Q: What is the target?

A: Arginine--tRNA ligase from Chloroflexota, possibly just one domain of it.

Q: The target's sequence is: MTTPDSLAEIVADVARKHLRDDLPTATVQARPKTDLYGAPAFHLWILYDGNVEKPTARLMTSLHRRMWPDLVEHGIGDELISHSFIDKTEDGPWSNLASGSHRPPDVL

The starting binder, a nanobody, is: QVQLVESGGGLVQAGGSLRLSCAASGFISDDDLNAWYRQAPGKEREWVAAIHNLFGFIKYADSVKGRFTISRDNAKNTVYLQMNSLKPEDTAVYYCYVLDIYEYWGQGTQVTVSA

This is the structural model for those sequences.
């Protein structure tokens, strides 16, 4: 039986695969969520040490596109997937980047 | 939909304490990032504190370290900012922030610290 937690782990594993060359020491966790329309969604938390490595803007804006073929193979290519890159050495909160086949409005 | 409502602001003399609360109207899981920002008149909004239970970190801006404490009560769906040893330069509108699949901002609560 496929559960939200088991799907989230697939999302995290796919993300780790596509982050391996850019952020090999990052901690990646995915959490099941619900989007504004009540549909399944996932949020990736990507924690890295900015003294060791840093994501490029290209990586941060292309991650979903890189992941998408693998997500489709697992039947989760239509779900909203968002992510946050957190530099554990920085003194501030970080904005998320939402992506996916369905992008709900940012205004509630 | 999640809406955030701050409370607990007010007028206090320097050296005093206030506790801000941020209540959410909707589910906020304990794996979200929660933070407080503040904005003084004529200045840009600045980050004050953040808590993220999933990675086990709590962080503070240098200007408030040792005086402010961020915490959350998952049963009440509420995040707190305990502000001790308040200074006039802490005077600002304080905003609650939640980062999840979406970003949410509160409308703010005024804190005024008199000399």
């Amino acid at each position: 039986m496929t559960t939200p937690d088991s799907l989230a782990e697939i999302v995290a594993d796919v993300a780790r695969k596509h982050l391996r060359d850019d952020l090999p020491t990052a901690t990646v966790q995915a959490r099941p969520k619900t989007d504004l329309y009540g549909a399944p969604a996932f949020h990736l938390w990507i924690l890295y040490d900015g003294n060791v490595e840093k994501p490029t803007a290209r990586l941060m804006t292309s991650l979903h596109r890189r992941m998408w073929p693998d997500l489709v193979e697992h039947g989760i290519g239509d779900e909203l997937i968002s992510h946050s890159f957190i530099d554990k050495t920085e003194d501030g909160p970080w904005s998320n980047l939402a992506s996916g086949s369905h992008r709900p409005p940012d205004v509630l | 939909q999640v809406q955030l409502v701050e409370s607990g602001g007010g007028l206090v003399q320097a050296g005093g304490s206030l506790r801000l609360s941020c209540a959410a109207s909707g589910f906020i899981s304990d794996d979200d990032l929660n933070a407080w920002y503040r904005q003084a008149p004529g200045k840009e909004r600045e980050w004050v504190a953040a808590i993220h239970n999933l990675f086990g970190f709590i962080k503070y801006a240098d200007s408030v370290k040792g005086r402010f404490t961020i915490s959350r009560d998952n049963a009440k769906n509420t995040v707190y900012l305990q502000m001790n040893s308040l200074k006039p330069e802490d005077t600002a509108v304080y905003y609650c922030y939640v980062l999840d699949i979406y970003e949410y901002w509160g409308q703010g609560t005024q804190v005024t610290v008199s000399a």

Where does it sit?

A: On a face of strands and loops that includes the target's W45, I86 and W94 and the charged R31, K33 and D91. Numbering is sequential along each chain, with no antibody scheme. All structures and outcomes here are computed, with the interface as the basis for judgment; none is measured.

Q: Each candidate alters the baseline, the best binder so far. In CDR1, A35 grazes target P93, and in CDR3, L99 rests on target W45. Does A35G/L99K leave binding intact?

A: No, it impairs predicted binding. G35 has no stable contact, K99 only brushes target W45 and S84, and binder D100 stops packing on target K33. Lysine may be a poor cover for tryptophan, though either substitution could be responsible.

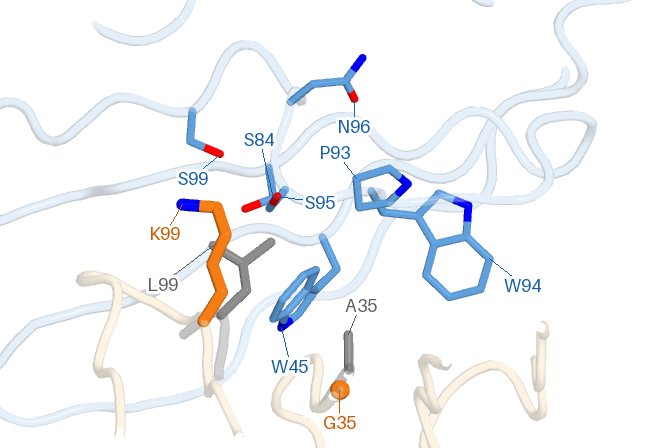
A35G/L99K near target W45, S84 and P93, with old side chains gray, new ones orange and target residues blue. These views use one predicted model apiece and draw its polar contacts as dashes; the description keeps to bonds found in a majority of the models.

Q: Y102 in CDR3 lies against target D35 and L36, hydrogen-bonding to the latter's backbone. Say what Y102E does to the interaction.

A: It loosens the predicted interaction greatly, leaving no reliable pose. Losing the ring and bringing a negative charge near target D35 probably both hurt.

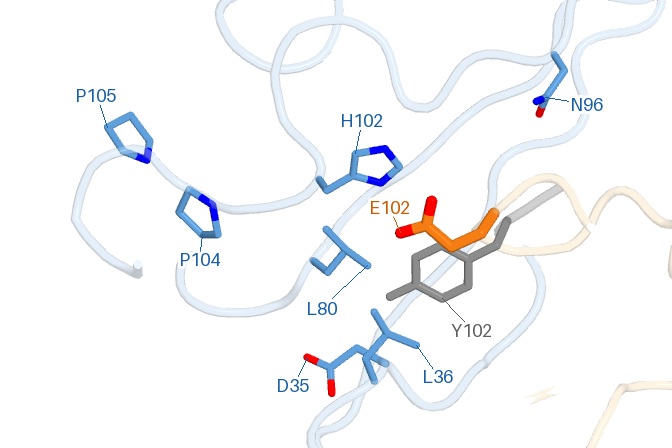
Y102E near target D35, L36 and L80.

Q: F55 in CDR2 contacts target T27, W45, L47 and I86. Does F55K leave binding unchanged?

A: No, predicted binding falls sharply, and the binder cannot be placed with confidence. This largely hydrophobic patch likely offers little to compensate a charged side chain.

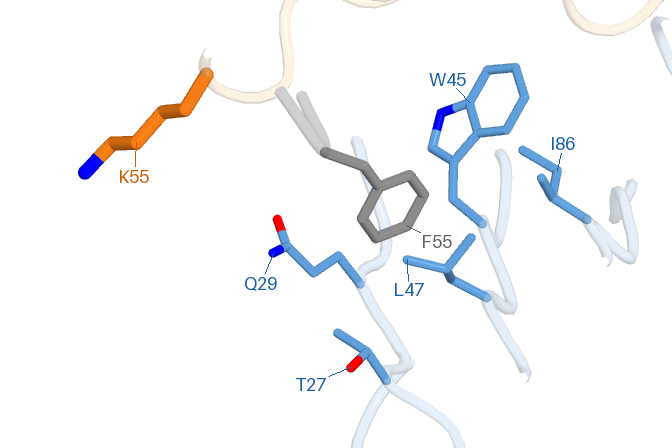
F55K, overlaid on the earlier design's pose, with target T27, W45, L47 and I86.

Q: A35 skims target P93, and E103 in CDR3 skims target N96. Is A35G/E103L harmful or helpful to the complex?

A: Harmful, in the prediction. G35 loses its contact, although L103 packs on target H102 and binder K65 gains a salt bridge to target D91. Both candidates with A35G fare worse, so glycine's flexibility is a suspect, but it is never tested alone.

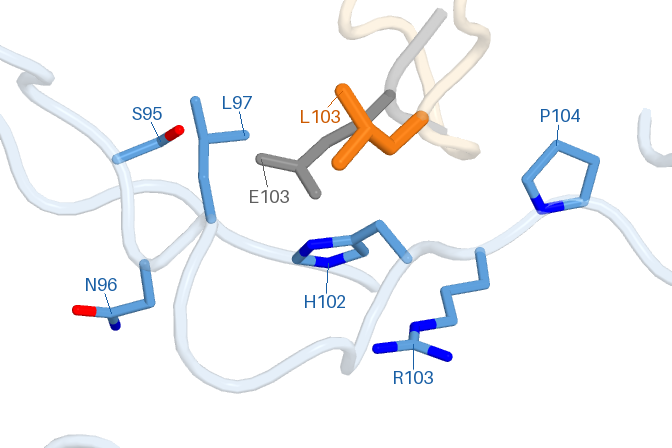
E103L near target N96 and H102.

Q: L33 in CDR1 touches target W45 and W94, while L54 in CDR2 touches target Q29, R31 and W45. True or false: L33E/L54W binds less tightly than the baseline.

A: True, it is predicted to bind far less tightly, with no dependable pose. A charge between tryptophans, excess bulk at 54, or both could explain it.

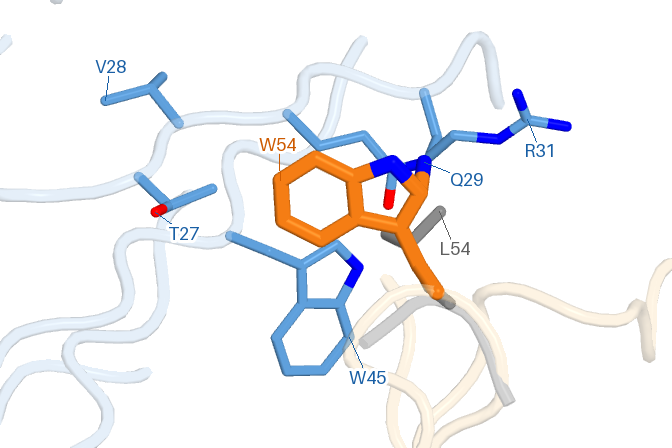
L54W near target Q29, R31 and W45.

Q: D100 in CDR3 packs against target K33 and forms a salt bridge with it. What consequence does D100S have?

A: Predicted binding becomes stronger, and this becomes the baseline. The salt bridge goes, but the backbone of S100 hydrogen-bonds to target N96, and binder Y97 bonds to the backbone of target W94. A small, neutral residue may let the loop settle better.

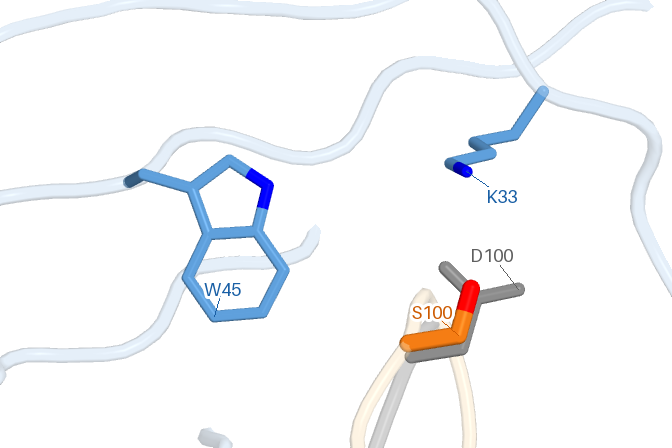
D100S near target K33 and W45.

Q: In CDR3, I101 touches target K33 and L80 and makes a backbone hydrogen bond to target N96. Y102 still holds target D35 and L36. Does I101F/Y102G leave binding intact?

A: No, modelled binding suffers. F101 spreads across target K33, D35, A41, L80 and S82, but G102 makes no lasting contact and binder Y97 loses its hydrogen bond. The wider packing apparently cannot offset these losses.

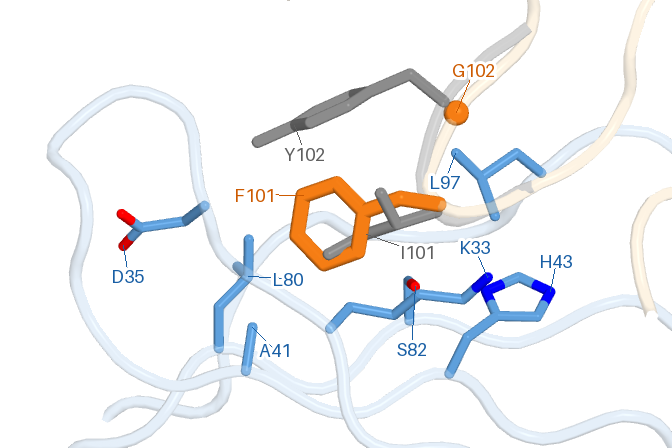
I101F/Y102G near target K33, D35, A41, L80 and S82.

Q: L33 sits against target W45 and W94, and F57 in CDR2 against target L47, I86 and W94. Say what L33I/F57Y does to the interaction.

A: It loosens the computed interaction severely, and no trustworthy pose emerges. Both changes look conservative, yet a shifted branch or an added hydroxyl may fit badly in close packing.

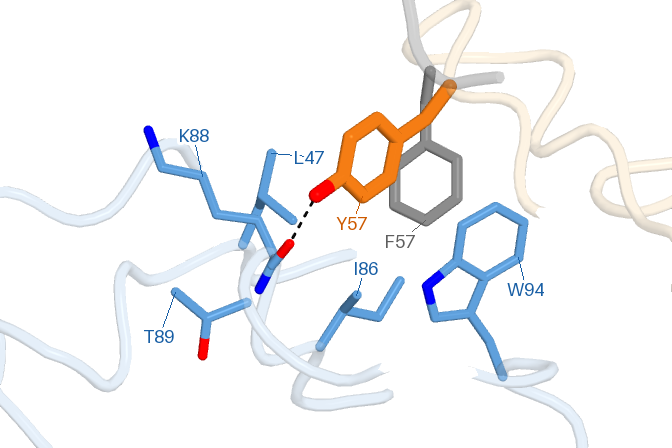
F57Y near target L47, I86 and W94.

Q: Starting from those same contacts, does L33S/F57Y leave binding unchanged?

A: No, predicted binding goes down, though less steeply. S33 still touches both target tryptophans, and binder H52 gains target W94, but Y57 keeps only target L47. Binder K59 and Y97 each lose a hydrogen bond. Alongside Y57, then, serine seems easier to accommodate at 33 than isoleucine.

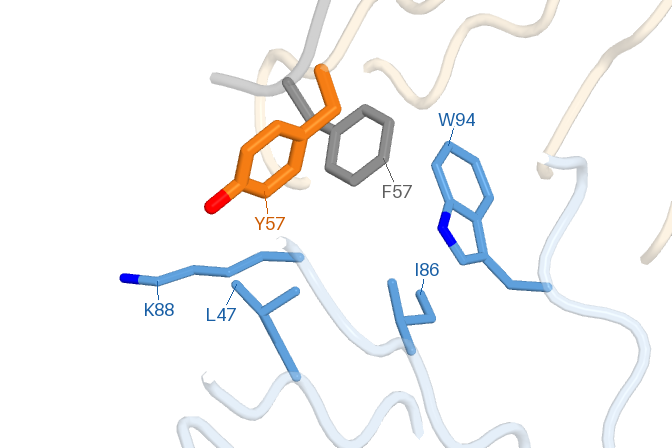
F57Y with target L47, I86, K88 and W94.

Q: H52 in CDR2 leans on target W45. Is H52K harmful or helpful?

A: Very harmful by prediction, with the pose left uncertain. A flexible, charged chain is probably a poor replacement for a ring against this tryptophan.

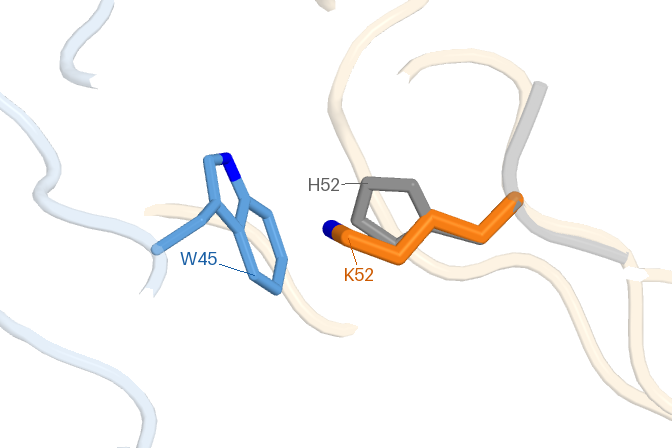
H52K, overlaid on the earlier design's pose, beside target W45.

Q: F27 in CDR1 has no consistent target contact, and S100 has its backbone bond to target N96. True or false: F27I/S100T binds less tightly than the baseline.

A: True, according to the prediction. I27 is no more engaged, and T100 only grazes target K33 and H43. Binder I101 trades target L80 for D35 and H43, while binder Y97 and L99 lose contacts. Threonine's extra methyl may displace CDR3, though F27I could contribute.

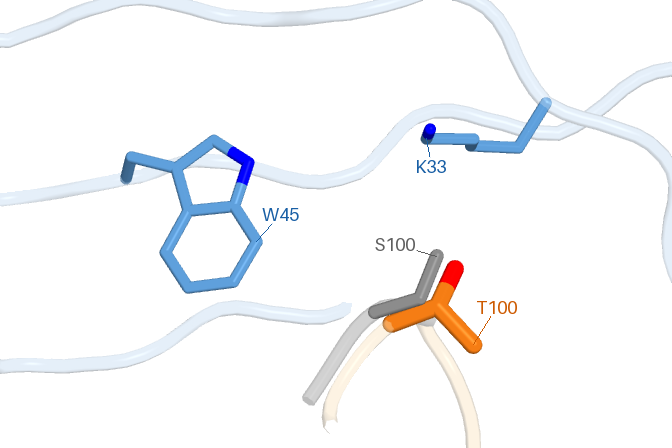
S100T near target K33 and W45.

Q: L54 now packs against target Q29 and W45. What consequence does L54F have?

A: Predicted binding becomes much weaker. F54 touches target Q29 and R31 but no longer W45. A large ring seems unable to take leucine's place, which also fits the earlier candidate with L54W.

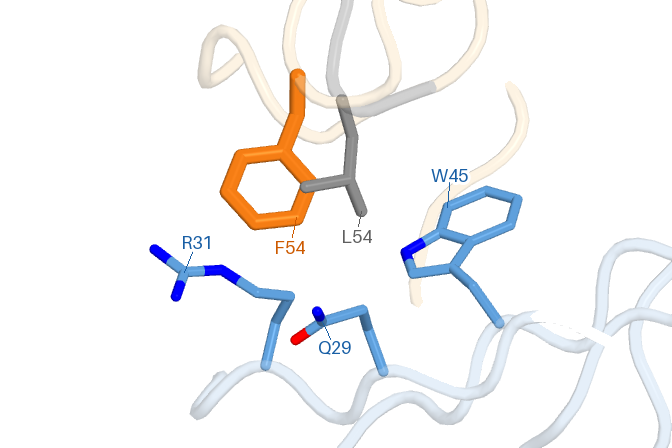
L54F near target Q29, R31 and W45.

Q: L33 contacts both target tryptophans, and Y97 in CDR3 hydrogen-bonds to the backbone of target W94. Does L33Y/Y97I leave binding intact?

A: No, it reduces expected binding. Y33 keeps both tryptophans and adds target L97, but I97 lacks the hydroxyl and disengages. Binder D32 gains target R31 and W45, while binder D31 loses contacts and F57 leaves target I86. The larger residue at 33 may be rearranging its neighbours.

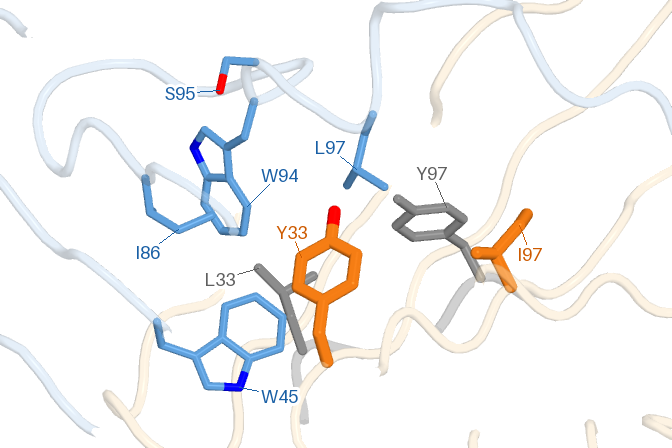
L33Y/Y97I near target W45, I86, W94 and L97.

Q: H52 touches target W45, and F57 touches target L47, I86 and W94. Say what H52F/F57L does to the interaction.

A: It tightens the predicted interaction, and both substitutions carry forward. F52 reaches target W45 and W94, while L57 keeps only W94. Binder L33 leaves target W45, Y97 loses its hydrogen bond, and L99 leaves target N96. A more hydrophobic ring with a smaller neighbour may suit the tryptophans, but the two effects cannot be separated.

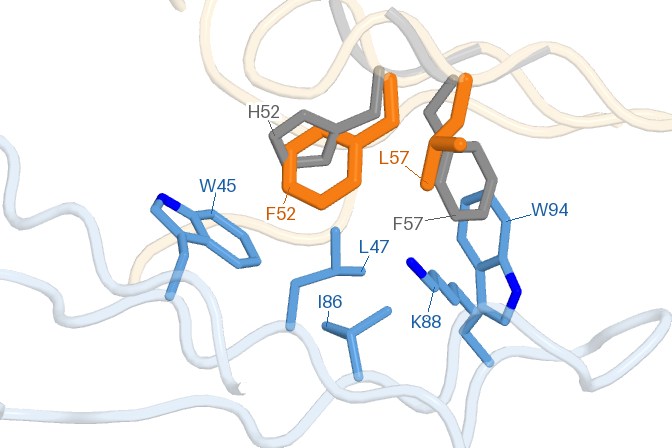
H52F/F57L near target W45, L47, I86 and W94.

Q: In CDR1, D32 forms a salt bridge with target K33, and L33 now rests on target W94 alone. Does D32S/L33T leave binding unchanged?

A: No, computed binding drops, and the pose shifts. T33 keeps target W94, but S32 has no firm partner. Binder D30 takes over D31's salt bridge to target R31, D31 moves to target W45, and binder F27 and S29 lose contacts. The acid at 32 may help position the loop, although L33T could also matter.

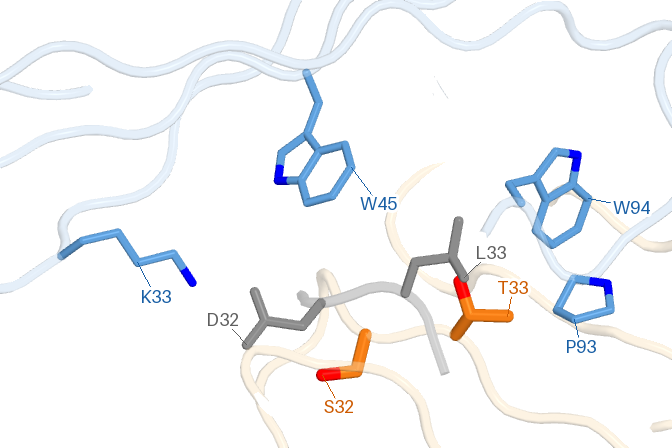
D32S/L33T near target K33, W45 and W94.

Q: F27 now touches target T34, and L57 touches target W94. Is F27Q/L57I harmful or helpful?

A: Helpful, in the prediction, and both are kept. Q27 packs on target K33 and T34, bonding to K33 through its own backbone and also to the backbone of T34. I57 stays on target W94. Binder S100 gains a hydrogen bond to target K33, while binder S29 and D31 lose their bonds to it, and F52 leaves target W94. Glutamine plausibly suits this polar stretch, though L57I may share the credit.

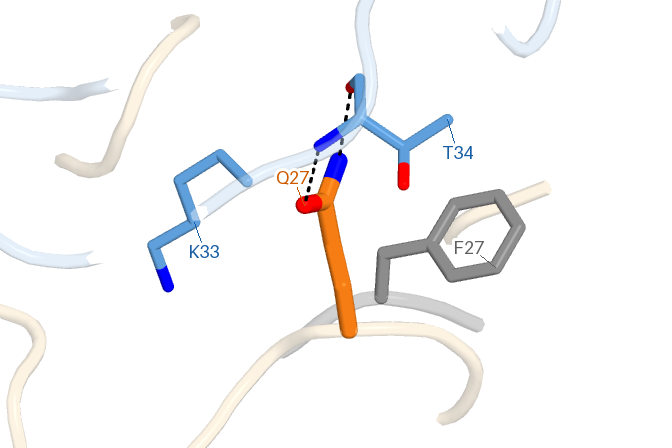
F27Q beside target K33 and T34.

Q: Which design is best overall?

A: This last one, carrying F27Q/H52F/F57I/D100S relative to the start. Its modelled interface is confident and its predicted binding far better: QVQLVESGGGLVQAGGSLRLSCAASGQISDDDLNAWYRQAPGKEREWVAAIFNLFGIIKYADSVKGRFTISRDNAKNTVYLQMNSLKPEDTAVYYCYVLSIYEYWGQGTQVTVSA

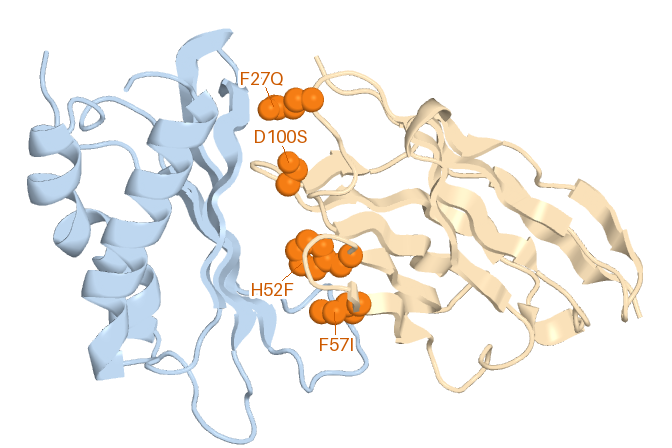
The whole final complex, target pale blue and binder pale orange, with side chains that differ from the start as orange spheres.

Q: What does this target want from a binder?

A: The predictions favor a hydrophobic centre. Binder F52, L54, F55 and L99 cover target W45, while binder L33, A50 and I57 meet target W94. That suggests uncharged rings at 52 and 55, leucine at 33 and 54, and an aliphatic residue at 57 when paired with F52.

Around it, they favor polar partners: binder D31 and D32 for target R31 and K33, glutamine at 27 for target K33 and T34, and serine over aspartate at 100. Binder I101 covers target L80, Y102 holds target D35 and L36, and W47 and K59 engage the target loop around D91.

They disfavor lysine at 52 or 55, a bulky ring at 54, and glutamate at 102. Every candidate that replaces L33 or carries A35G or F57Y also fares worse, though always alongside another substitution.